Biochemist: The target is a DNA-binding MarR family transcriptional regulator from Terriglobia.

Its sequence is: MVSMEIILVSMETTSETTAPVSDLETHLGYCLRRVSNAVSGNFARALQAKRTSVAEWVLLRQLYDRRQATPGELADALTMTRGAVSKILDKVEAKSWIRRRVKPEDNRVQLLSLTAAGRRIVPELAKIADRNDDQFFACLDSDERQSLGRLLGKLATCHQIRDVPIE

The starting minibinder is: SKKLEKELAYLLQEAIDHFQDIVELKKQGVPQKELDKEFIIGYNMFKPWFRKAGLDTEDLREFVRKFLIKNGEEEFIKFLN

This is the structural model for those sequences.
């Protein structure tokens, strides 16, 4: 656990003997991490009602907009290794949410698709995601939410952030 | 052609898979209203896939109709348009 022994009154201390050390909460990176951890933690807990992990959710969400995908296409879309994707696929297949078929022209290629059960569960998970987001950010008004989204988008573009959060 | 026959067989297998999934949901006690919704969604998804492949959607409709009759699921036939 990081210590919260930051003394706000230290800014009034004379700087003649020591230079002031910035409080953790003046760093936007620290603030962003605290907020992100809180909202993602809430989401992960909410998904437990459907016995679903965040990793399973994002994989199923990728398949929802597709007729089918190879494991490699999913790994690329999620910025994950083939091995990590394989583990997630095994879990969602055990729940009967996906199906594996071989490609007609090449039996070495697997094609993954949602079953009807998987197609039913994705909208339910999406509602959980929507509610989690709405509830967490409800303390912000419409203008504040829009500004926050714009600023986060600007930072993502500037730093070429393409990672898909799976936790 | 042989290539077209393989693609038709694959797309028909996808349709079979979907309708078998619906039968499984029915066995699990999913309400008929939800089963109807899933059927309509799936059937309407397969039609553009057939068209993009250059296949006649009437072949899809007739195949699905025969499959439904064979499996005692005639109630869904009213959704084939």
């Amino acid at each position: 656990m990081v210590s919260m022994e930051i003394i706000l009154v230290s800014m009034e201390t004379t700087s003649e003997t020591t230079a002031p050390v910035s409080d953790l909460e003046t760093h936007l990176g620290y603030c962003l991490r605290r907020v992100s951890n809180a909202v993602s933690g809430n989401f992960a807990r909410a998904l437990q009602a459907k016995r679903t992990s965040v990793a399973e959710w994002v994989l199923l969400r990728q398949l929802y907009d597709r007729r089918q995908a190879t494991p490699g296409e999913l790994a690329d879309a999620l910025t994950m290794t083939r091995g990590a994707v394989s583990k997630i696929l095994d879990k969602v297949e055990a729940k009967s949410w996906i199906r594996r078929r071989v490609k007609p022209e090449d039996n070495r290629v697997q094609l993954l698709s949602l079953t009807a059960a998987g197609r039913r569960i994705v909208p339910e998970l999406a509602k959980i995601a929507d509610r989690n987001d709405d509830q967490f950010f409800a303390c912000l008004d419409s203008d504040e939410r829009q500004s926050l989204g714009r600023l986060l988008g600007k930072l993502a573009t500037c730093h070429q952030i393409r990672d898909v959060p799976i936790e | 052609s042989k290539k077209l026959e393989k693609e038709l067989a694959y797309l028909l297998q996808e349709a079979i898979d979907h309708f078998q999934d619906i039968v499984e949901l029915k066995k699990q006690g999913v309400p008929q209203k939800e089963l109807d919704k899933e059927f309509i969604i799936g059937y309407n998804m397969f039609k553009p896939w057939f068209r993009k492949a250059g296949l006649d959607t009437e072949d899809l409709r007739e195949f699905v109709r025969k499959f439904l009759i064979k499996n005692g699921e005639e109630e869904f036939i009213k959704f084939l348009n």

Structural biologist: All structures and effects on binding here are computed predictions, plausible perhaps, but not measured.

Biochemist: The first step changes the binder's aspartate 21 to leucine, in helix 1. What happens?

Structural biologist: It is predicted to be very damaging. Asp21 forms a salt bridge with target Arg99, rests against Thr115 and Ala116, and hydrogen-bonds to the Ala116 backbone. Leucine can make neither polar interaction, which may be why the variant has no reliable binding pose.

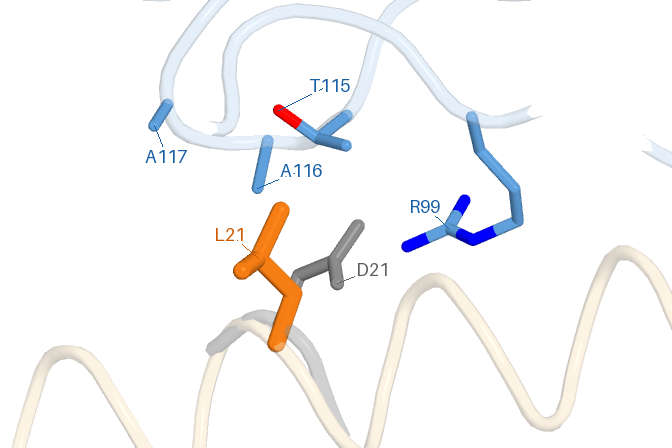
Aspartate 21 to leucine, overlaid on the earlier pose, with the old side chain gray, the new one orange, and target Arg99, Thr115, Ala116 and Ala117 blue. Each close-up shows one of several predicted models, with close polar atoms joined by dashes; the description keeps to bonds found in a majority of the models.

Biochemist: What about tyrosine 10 to glutamate, aspartate 36 to glutamate and tryptophan 49 to tyrosine together?

Structural biologist: The predicted effect is strongly negative. Binder Tyr10 hydrogen-bonds to target Gln68 and lies against Pro104 and Leu111. In helix 2, binder Trp49 leans on target Arg67, while Asp36 has no lasting partner. The variant cannot be placed with confidence. Lost aromatic surface could matter, but no single mutation can be blamed.

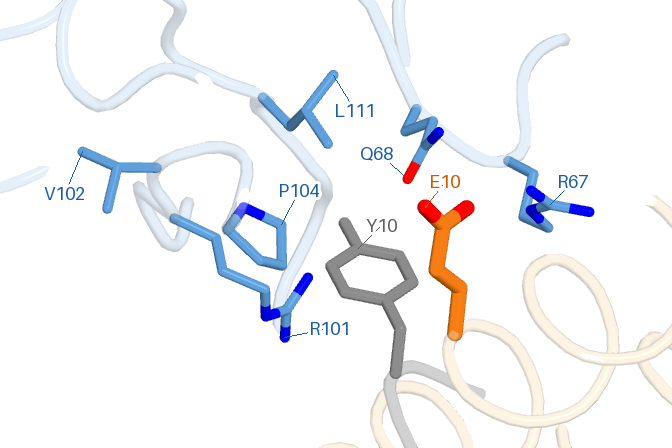
Tyrosine 10 to glutamate, near target Gln68, Pro104 and Leu111.

Biochemist: And aspartate 17 to threonine, in helix 1?

Structural biologist: That is predicted to be highly deleterious, so the starting design remains the current lead. Asp17 forms salt bridges with target Arg99 and Arg101. With threonine no convincing pose emerges, presumably because those arginines need a negative partner.

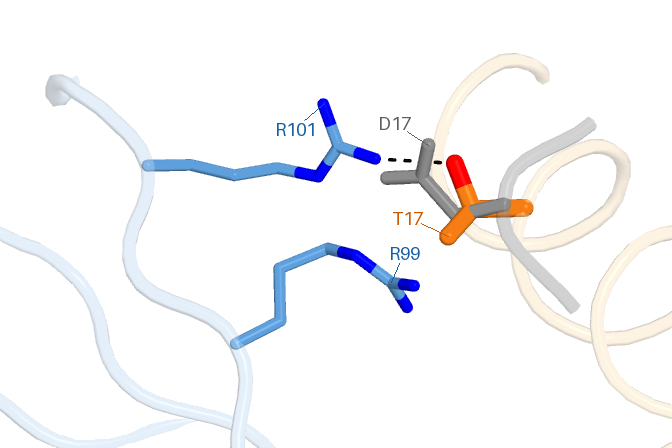
Aspartate 17 to threonine, beside target Arg99 and Arg101.

Biochemist: Next door, how does histidine 18 to phenylalanine fare?

Structural biologist: It is predicted to be beneficial and joins the current lead. His18 only grazes target Ala116, whereas Phe18 settles against both Ala116 and Arg119. The larger, nonpolar ring seems to fill this space better, although binder Leu25 loses its contact with target Arg120.

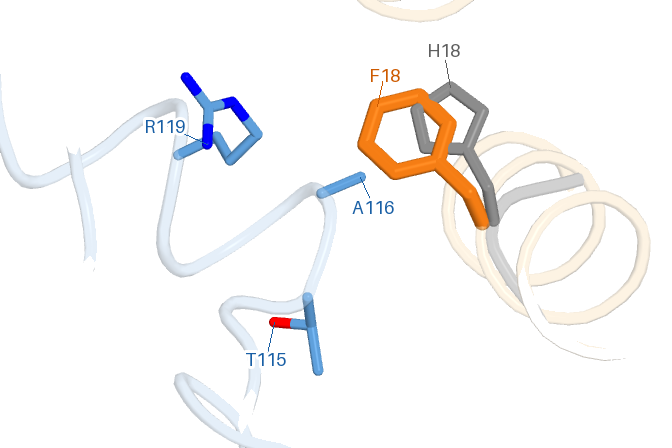
Histidine 18 to phenylalanine, with target Thr115, Ala116 and Arg119.

Biochemist: On that background, what does valine 30 to glutamate do?

Structural biologist: Its predicted effect is strongly negative. Val30, in the loop after helix 1, sits against target Arg120, and the variant has no dependable pose. An acid near arginine sounds attractive, but arginine also has a hydrocarbon stretch, which may be what this position uses.

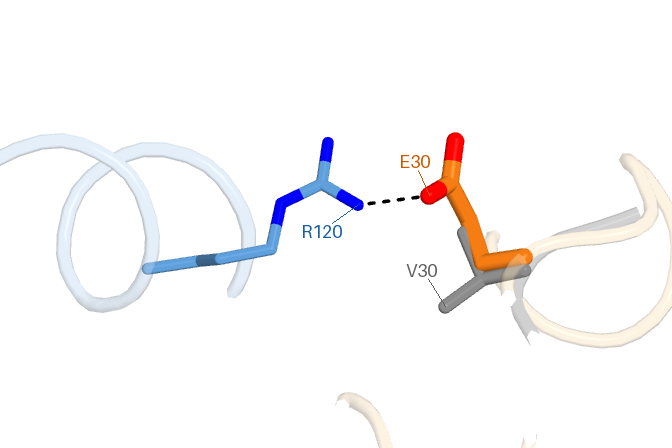
Valine 30 to glutamate, beside target Arg120.

Biochemist: Suppose we combine glutamate 7 to leucine, tyrosine 10 to tryptophan and alanine 53 to lysine.

Structural biologist: The set is predicted to be very damaging. In the current lead, Glu7 lies near the like-charged target Glu105, Tyr10 contacts target Arg101, Pro104 and Leu111, and binder Ala53 has no stable contact. Any relief of charge repulsion is apparently outweighed, but without a trustworthy pose the cause stays open.

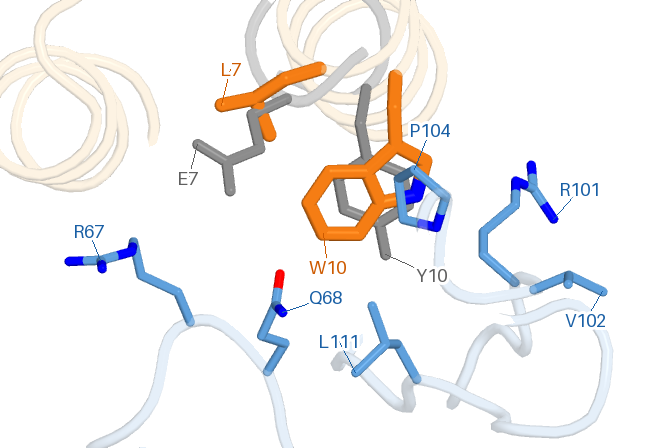
Tyrosine 10 to tryptophan and glutamate 7 to leucine, near target Arg67, Arg101, Pro104 and Leu111.

Biochemist: How does aspartate 21 to leucine behave now that the binder has Phe18?

Structural biologist: Again it is predicted to be highly deleterious. The salt bridge to target Arg99 and the hydrogen bond to the Ala116 backbone become impossible, and the binder finds no clear placement. The neighbouring ring apparently cannot compensate.

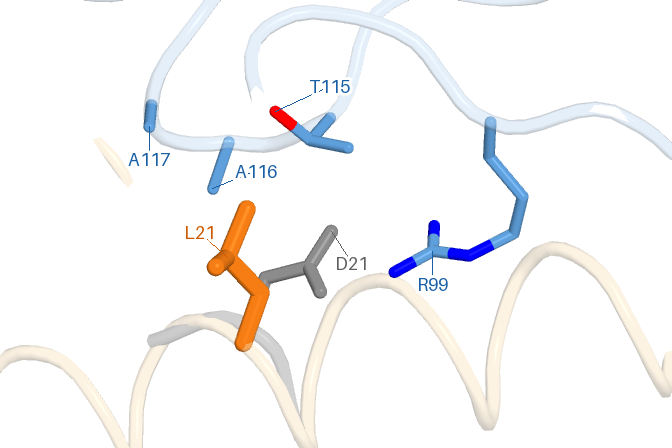
Aspartate 21 to leucine, overlaid on the earlier pose, with target Arg99, Thr115, Ala116 and Ala117.

Biochemist: What about tyrosine 10 to methionine alone?

Structural biologist: This mutation is predicted to be advantageous and is carried forward. Met10 keeps the contacts with target Pro104 and Leu111 but gives up Arg101, which binder Glu14 now rests against. A flexible, nonpolar chain may fit this hydrophobic patch more easily than a rigid ring.

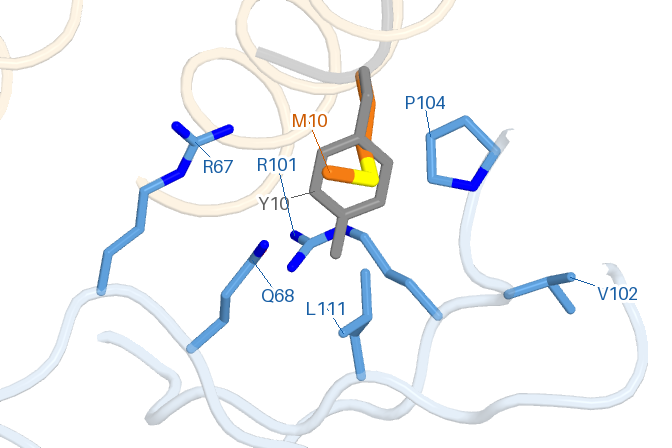
Tyrosine 10 to methionine, near target Arg101, Pro104 and Leu111.

Biochemist: The next step has aspartate 21 to methionine, glutamate 34 to aspartate and methionine 45 to tryptophan.

Structural biologist: Their predicted effect is strongly negative. In helix 2, Glu34 pairs with target Arg120 and Met45 lies against target Arg119. The variant yields no credible pose. Losing the polar bonds of binder Asp21 is a likely contributor, given the leucine results, though this step doesn't isolate it.

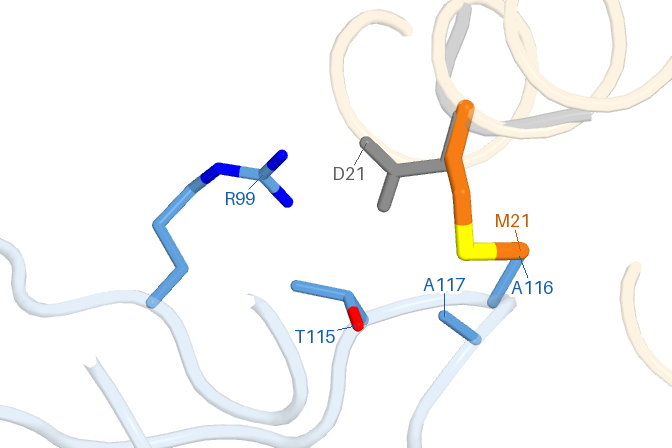
Aspartate 21 to methionine, overlaid on the earlier pose, with target Arg99, Thr115, Ala116 and Ala117.

Biochemist: And methionine 45 to glutamine by itself?

Structural biologist: It is predicted to be deleterious, though less severely. Gln45 replaces packing against target Arg119 with a hydrogen bond to it. Water competes for such bonds, so the new one may not repay the lost nonpolar contact. Met45 stays.

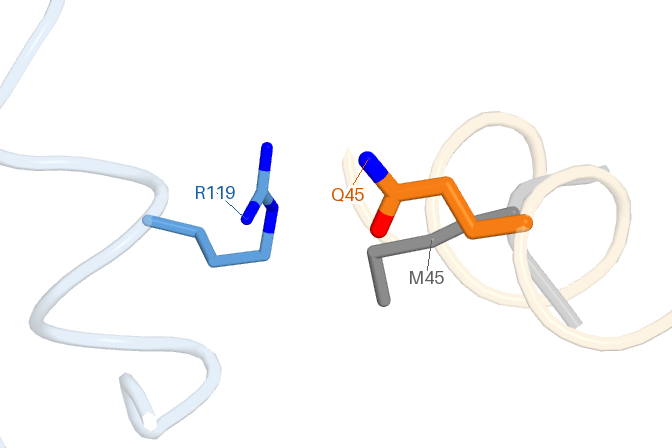
Methionine 45 to glutamine, beside target Arg119.

Biochemist: What does glutamate 34 to aspartate do alone?

Structural biologist: It is predicted to be neutral, and the current lead keeps Glu34. The shorter acid still forms the salt bridge with target Arg120, so length seems to matter little here. That also points to the other mutations in the earlier triple change.

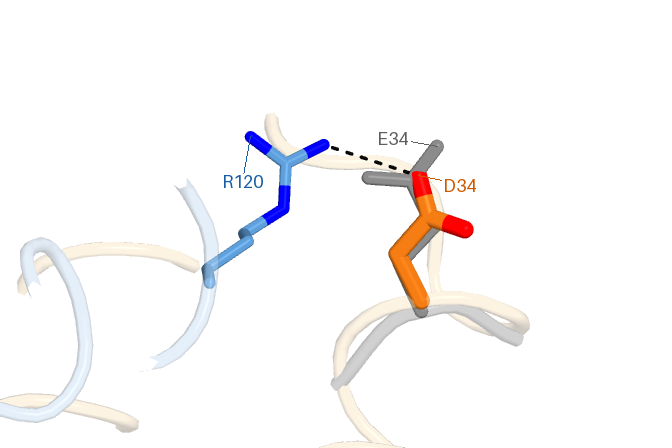
Glutamate 34 to aspartate, beside target Arg120.

Biochemist: How about glutamine 13 to tryptophan, aspartate 17 to tyrosine and glutamate 38 to asparagine?

Structural biologist: Together they are predicted to be very damaging. Gln13 only brushes target Arg101, and Trp13 finds no steady partner. Tyr17 still touches target Arg99 but loses the salt bridge to Arg101. In helix 2, residue 38 leaves target Arg120 for Ala116, hydrogen-bonding to its backbone, and binder Val30 loses Arg120 too. These losses seem to outweigh new links from binder Leu11 to target Arg67 and binder Glu14 to target Arg101.

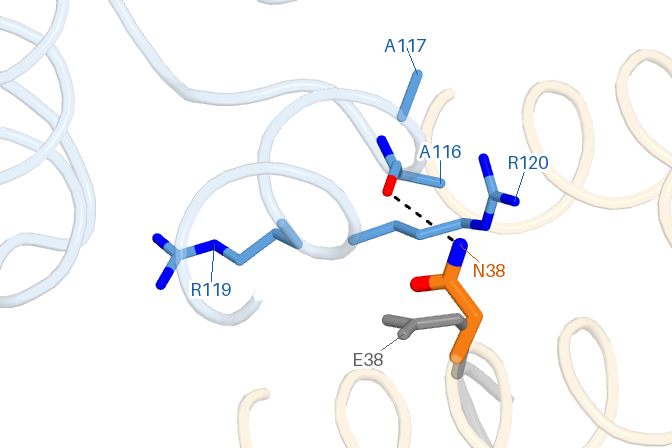
Glutamate 38 to asparagine, with target Ala116, Ala117, Arg119 and Arg120.

Biochemist: Back in helix 1, what follows from glutamate 14 to leucine?

Structural biologist: A strongly negative effect is predicted. Glu14 forms a salt bridge with target Arg67 and lies against Arg101. Leu14 packs against target Arg67 and Gln68 instead, while binder Gln13 and Ile22 pick up target Arg101 and Ala116, respectively. The added packing apparently cannot replace the charge pair.

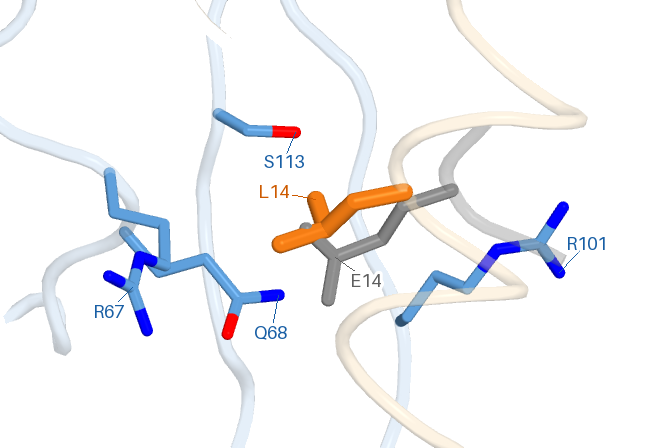
Glutamate 14 to leucine, with target Arg67, Gln68, Arg101 and Ser113.

Biochemist: And phenylalanine 18 to valine?

Structural biologist: That is predicted to be highly deleterious. The ring spans target Ala116 and Arg119, but valine hardly reaches Arg119. Binder Met10 also loses target Leu111, and binder Glu14 loses target Arg101, although binder Glu7 and Leu11 gain target Arg67. Valine probably leaves a gap, and its branched shape suits helices less well.

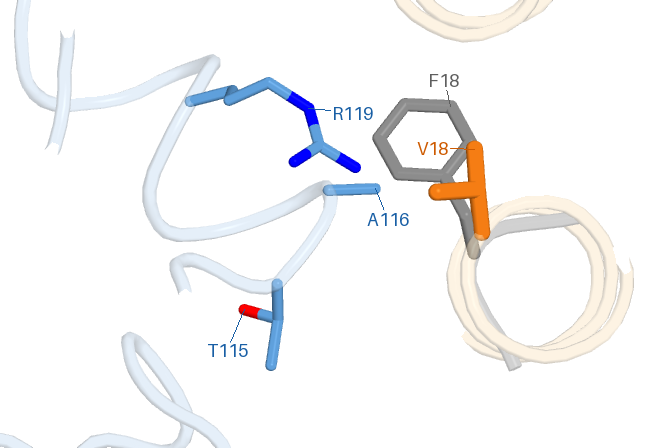
Phenylalanine 18 to valine, with target Thr115, Ala116 and Arg119.

Biochemist: What about lysine 37 to glutamate, in helix 2?

Structural biologist: It is predicted to be tolerated, with essentially no change, and isn't kept. Neither side chain contacts the target consistently. Even near this arginine-rich surface, extra negative charge seems to add little without a partner.

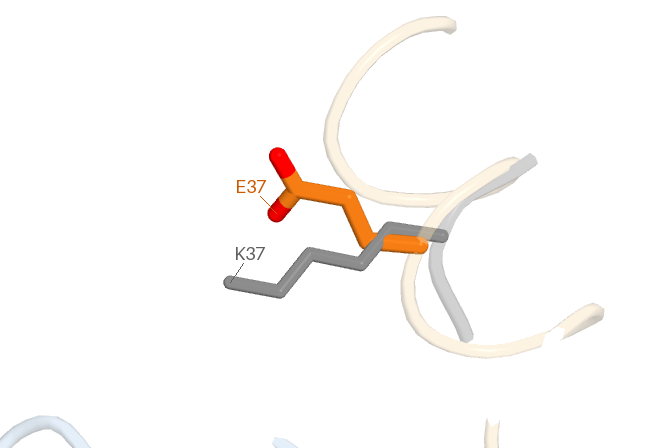
Lysine 37 to glutamate, with no target residue near enough to draw.

Biochemist: Now take phenylalanine 18 to aspartate, glutamate 38 to leucine and isoleucine 41 to histidine.

Structural biologist: The predicted effect is positive, and this becomes the current lead. All three converge on target Arg119. Asp18 trades ring packing for a salt bridge to it. Leu38 lies against it, adds a backbone hydrogen bond, and keeps the contact Glu38 had with target Arg120. Where Ile41 had no regular partner, His41 hydrogen-bonds to target Arg119 and rests on Tyr64.

Elsewhere, binder Glu7 leaves target Glu105 for a salt bridge with Arg67, which binder Leu11 also touches. On the other hand, binder Met10 loses target Leu111, and binder Glu34 nears the like-charged target Glu124. No mutation can take sole credit, but position 18 seems to benefit from engaging Arg119, by ring or by charge.

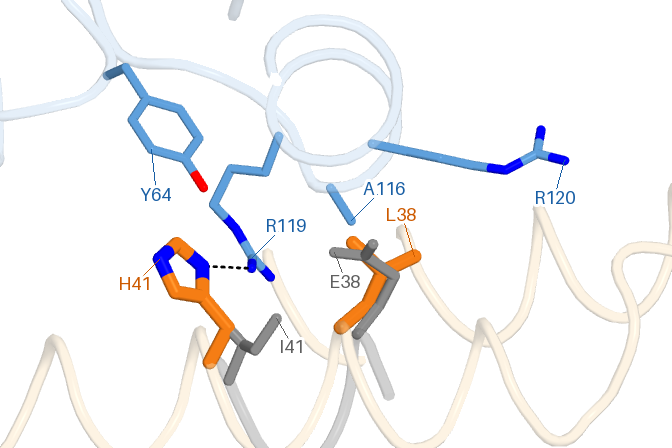
Glutamate 38 to leucine and isoleucine 41 to histidine, with target Tyr64, Ala116, Arg119 and Arg120.

Biochemist: From there, what do leucine 25 to glutamine, histidine 41 to tryptophan and glycine 42 to glutamine do?

Structural biologist: They are predicted to be very damaging. Leu25, in helix 1, covers target Ala116 and Ala117. Gln25 keeps Ala117 and hydrogen-bonds to target Arg120. Trp41 touches target Arg119 but loses the hydrogen bond and the Tyr64 contact, while binder residue 42 remains marginal. Binder Asp18 switches from target Arg119 to Arg99, and binder Glu7 and Leu11 release target Arg67. Disruption of the polar network around Arg119 is a plausible cause.

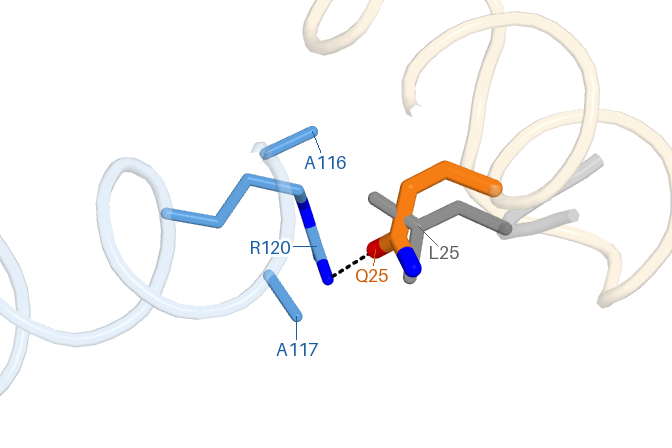
Leucine 25 to glutamine, with target Ala116, Ala117 and Arg120.

Biochemist: And methionine 10 to phenylalanine, aspartate 17 to tryptophan and leucine 38 to isoleucine?

Structural biologist: The combination is predicted to be highly deleterious. Phe10 keeps target Pro104 and adds Leu111 and Arg101, with a backbone hydrogen bond to the latter. Ile38 retains the backbone bond to target Arg119 but shifts its packing from Arg119 to Ala116. Trp17 lies against target Arg99 and Arg101 with no salt bridge, although binder Glu14 gains one to Arg101. Binder Met45 loses target Arg119, and binder Glu7 and Leu11 lose target Arg67. Removing Asp17 is a reasonable suspect, since every variant lacking it fares badly.

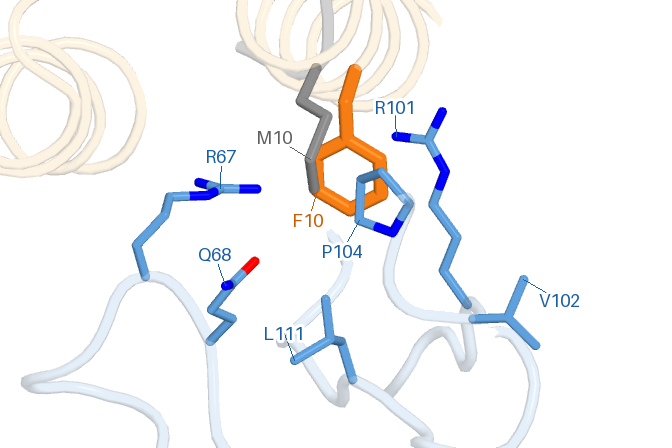
Methionine 10 to phenylalanine, near target Arg101, Pro104 and Leu111.

Biochemist: Which design comes out best overall?

Structural biologist: The one that carries, relative to the start, tyrosine 10 to methionine, histidine 18 to aspartate, glutamate 38 to leucine and isoleucine 41 to histidine. Together these are predicted to be highly advantageous, and the interface is modelled with confidence.

Its sequence is: SKKLEKELAMLLQEAIDDFQDIVELKKQGVPQKELDKLFIHGYNMFKPWFRKAGLDTEDLREFVRKFLIKNGEEEFIKFLN

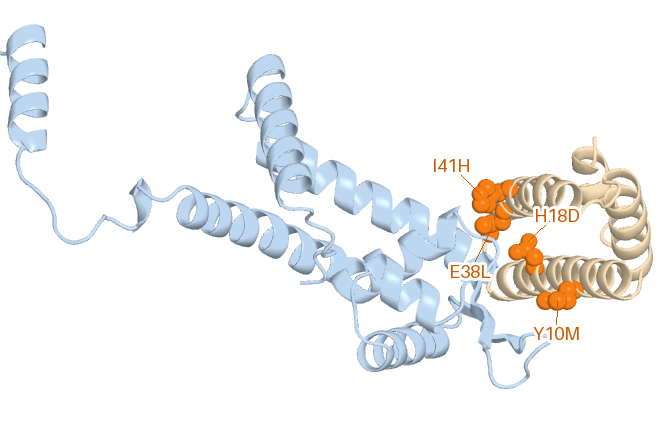
The final complex, with the target pale blue, the binder pale orange and side chains that differ from the start as orange spheres.

Biochemist: So what does this target want from a binder?

Structural biologist: The predictions favor acids along helix 1 facing the target's arginines: Glu14 for Arg67, Asp17 for Arg101, and Asp21 for Arg99 and the Ala116 backbone. They also favor surrounding target Arg119 with binder Asp18, Leu38 and His41 as a set, supported by Met45. Nonpolar contacts complete the surface, with binder Met10 on target Pro104, Leu25 on the target's two alanines, Val30 on target Arg120 and Trp49 on target Arg67.

Binder position 34 accepts either acid, and position 37 either charge. The predictions argue against uncharged replacements at 14, 17 or 21, even when they add packing, and against valine at 18, glutamate at 30 or glutamine at 45.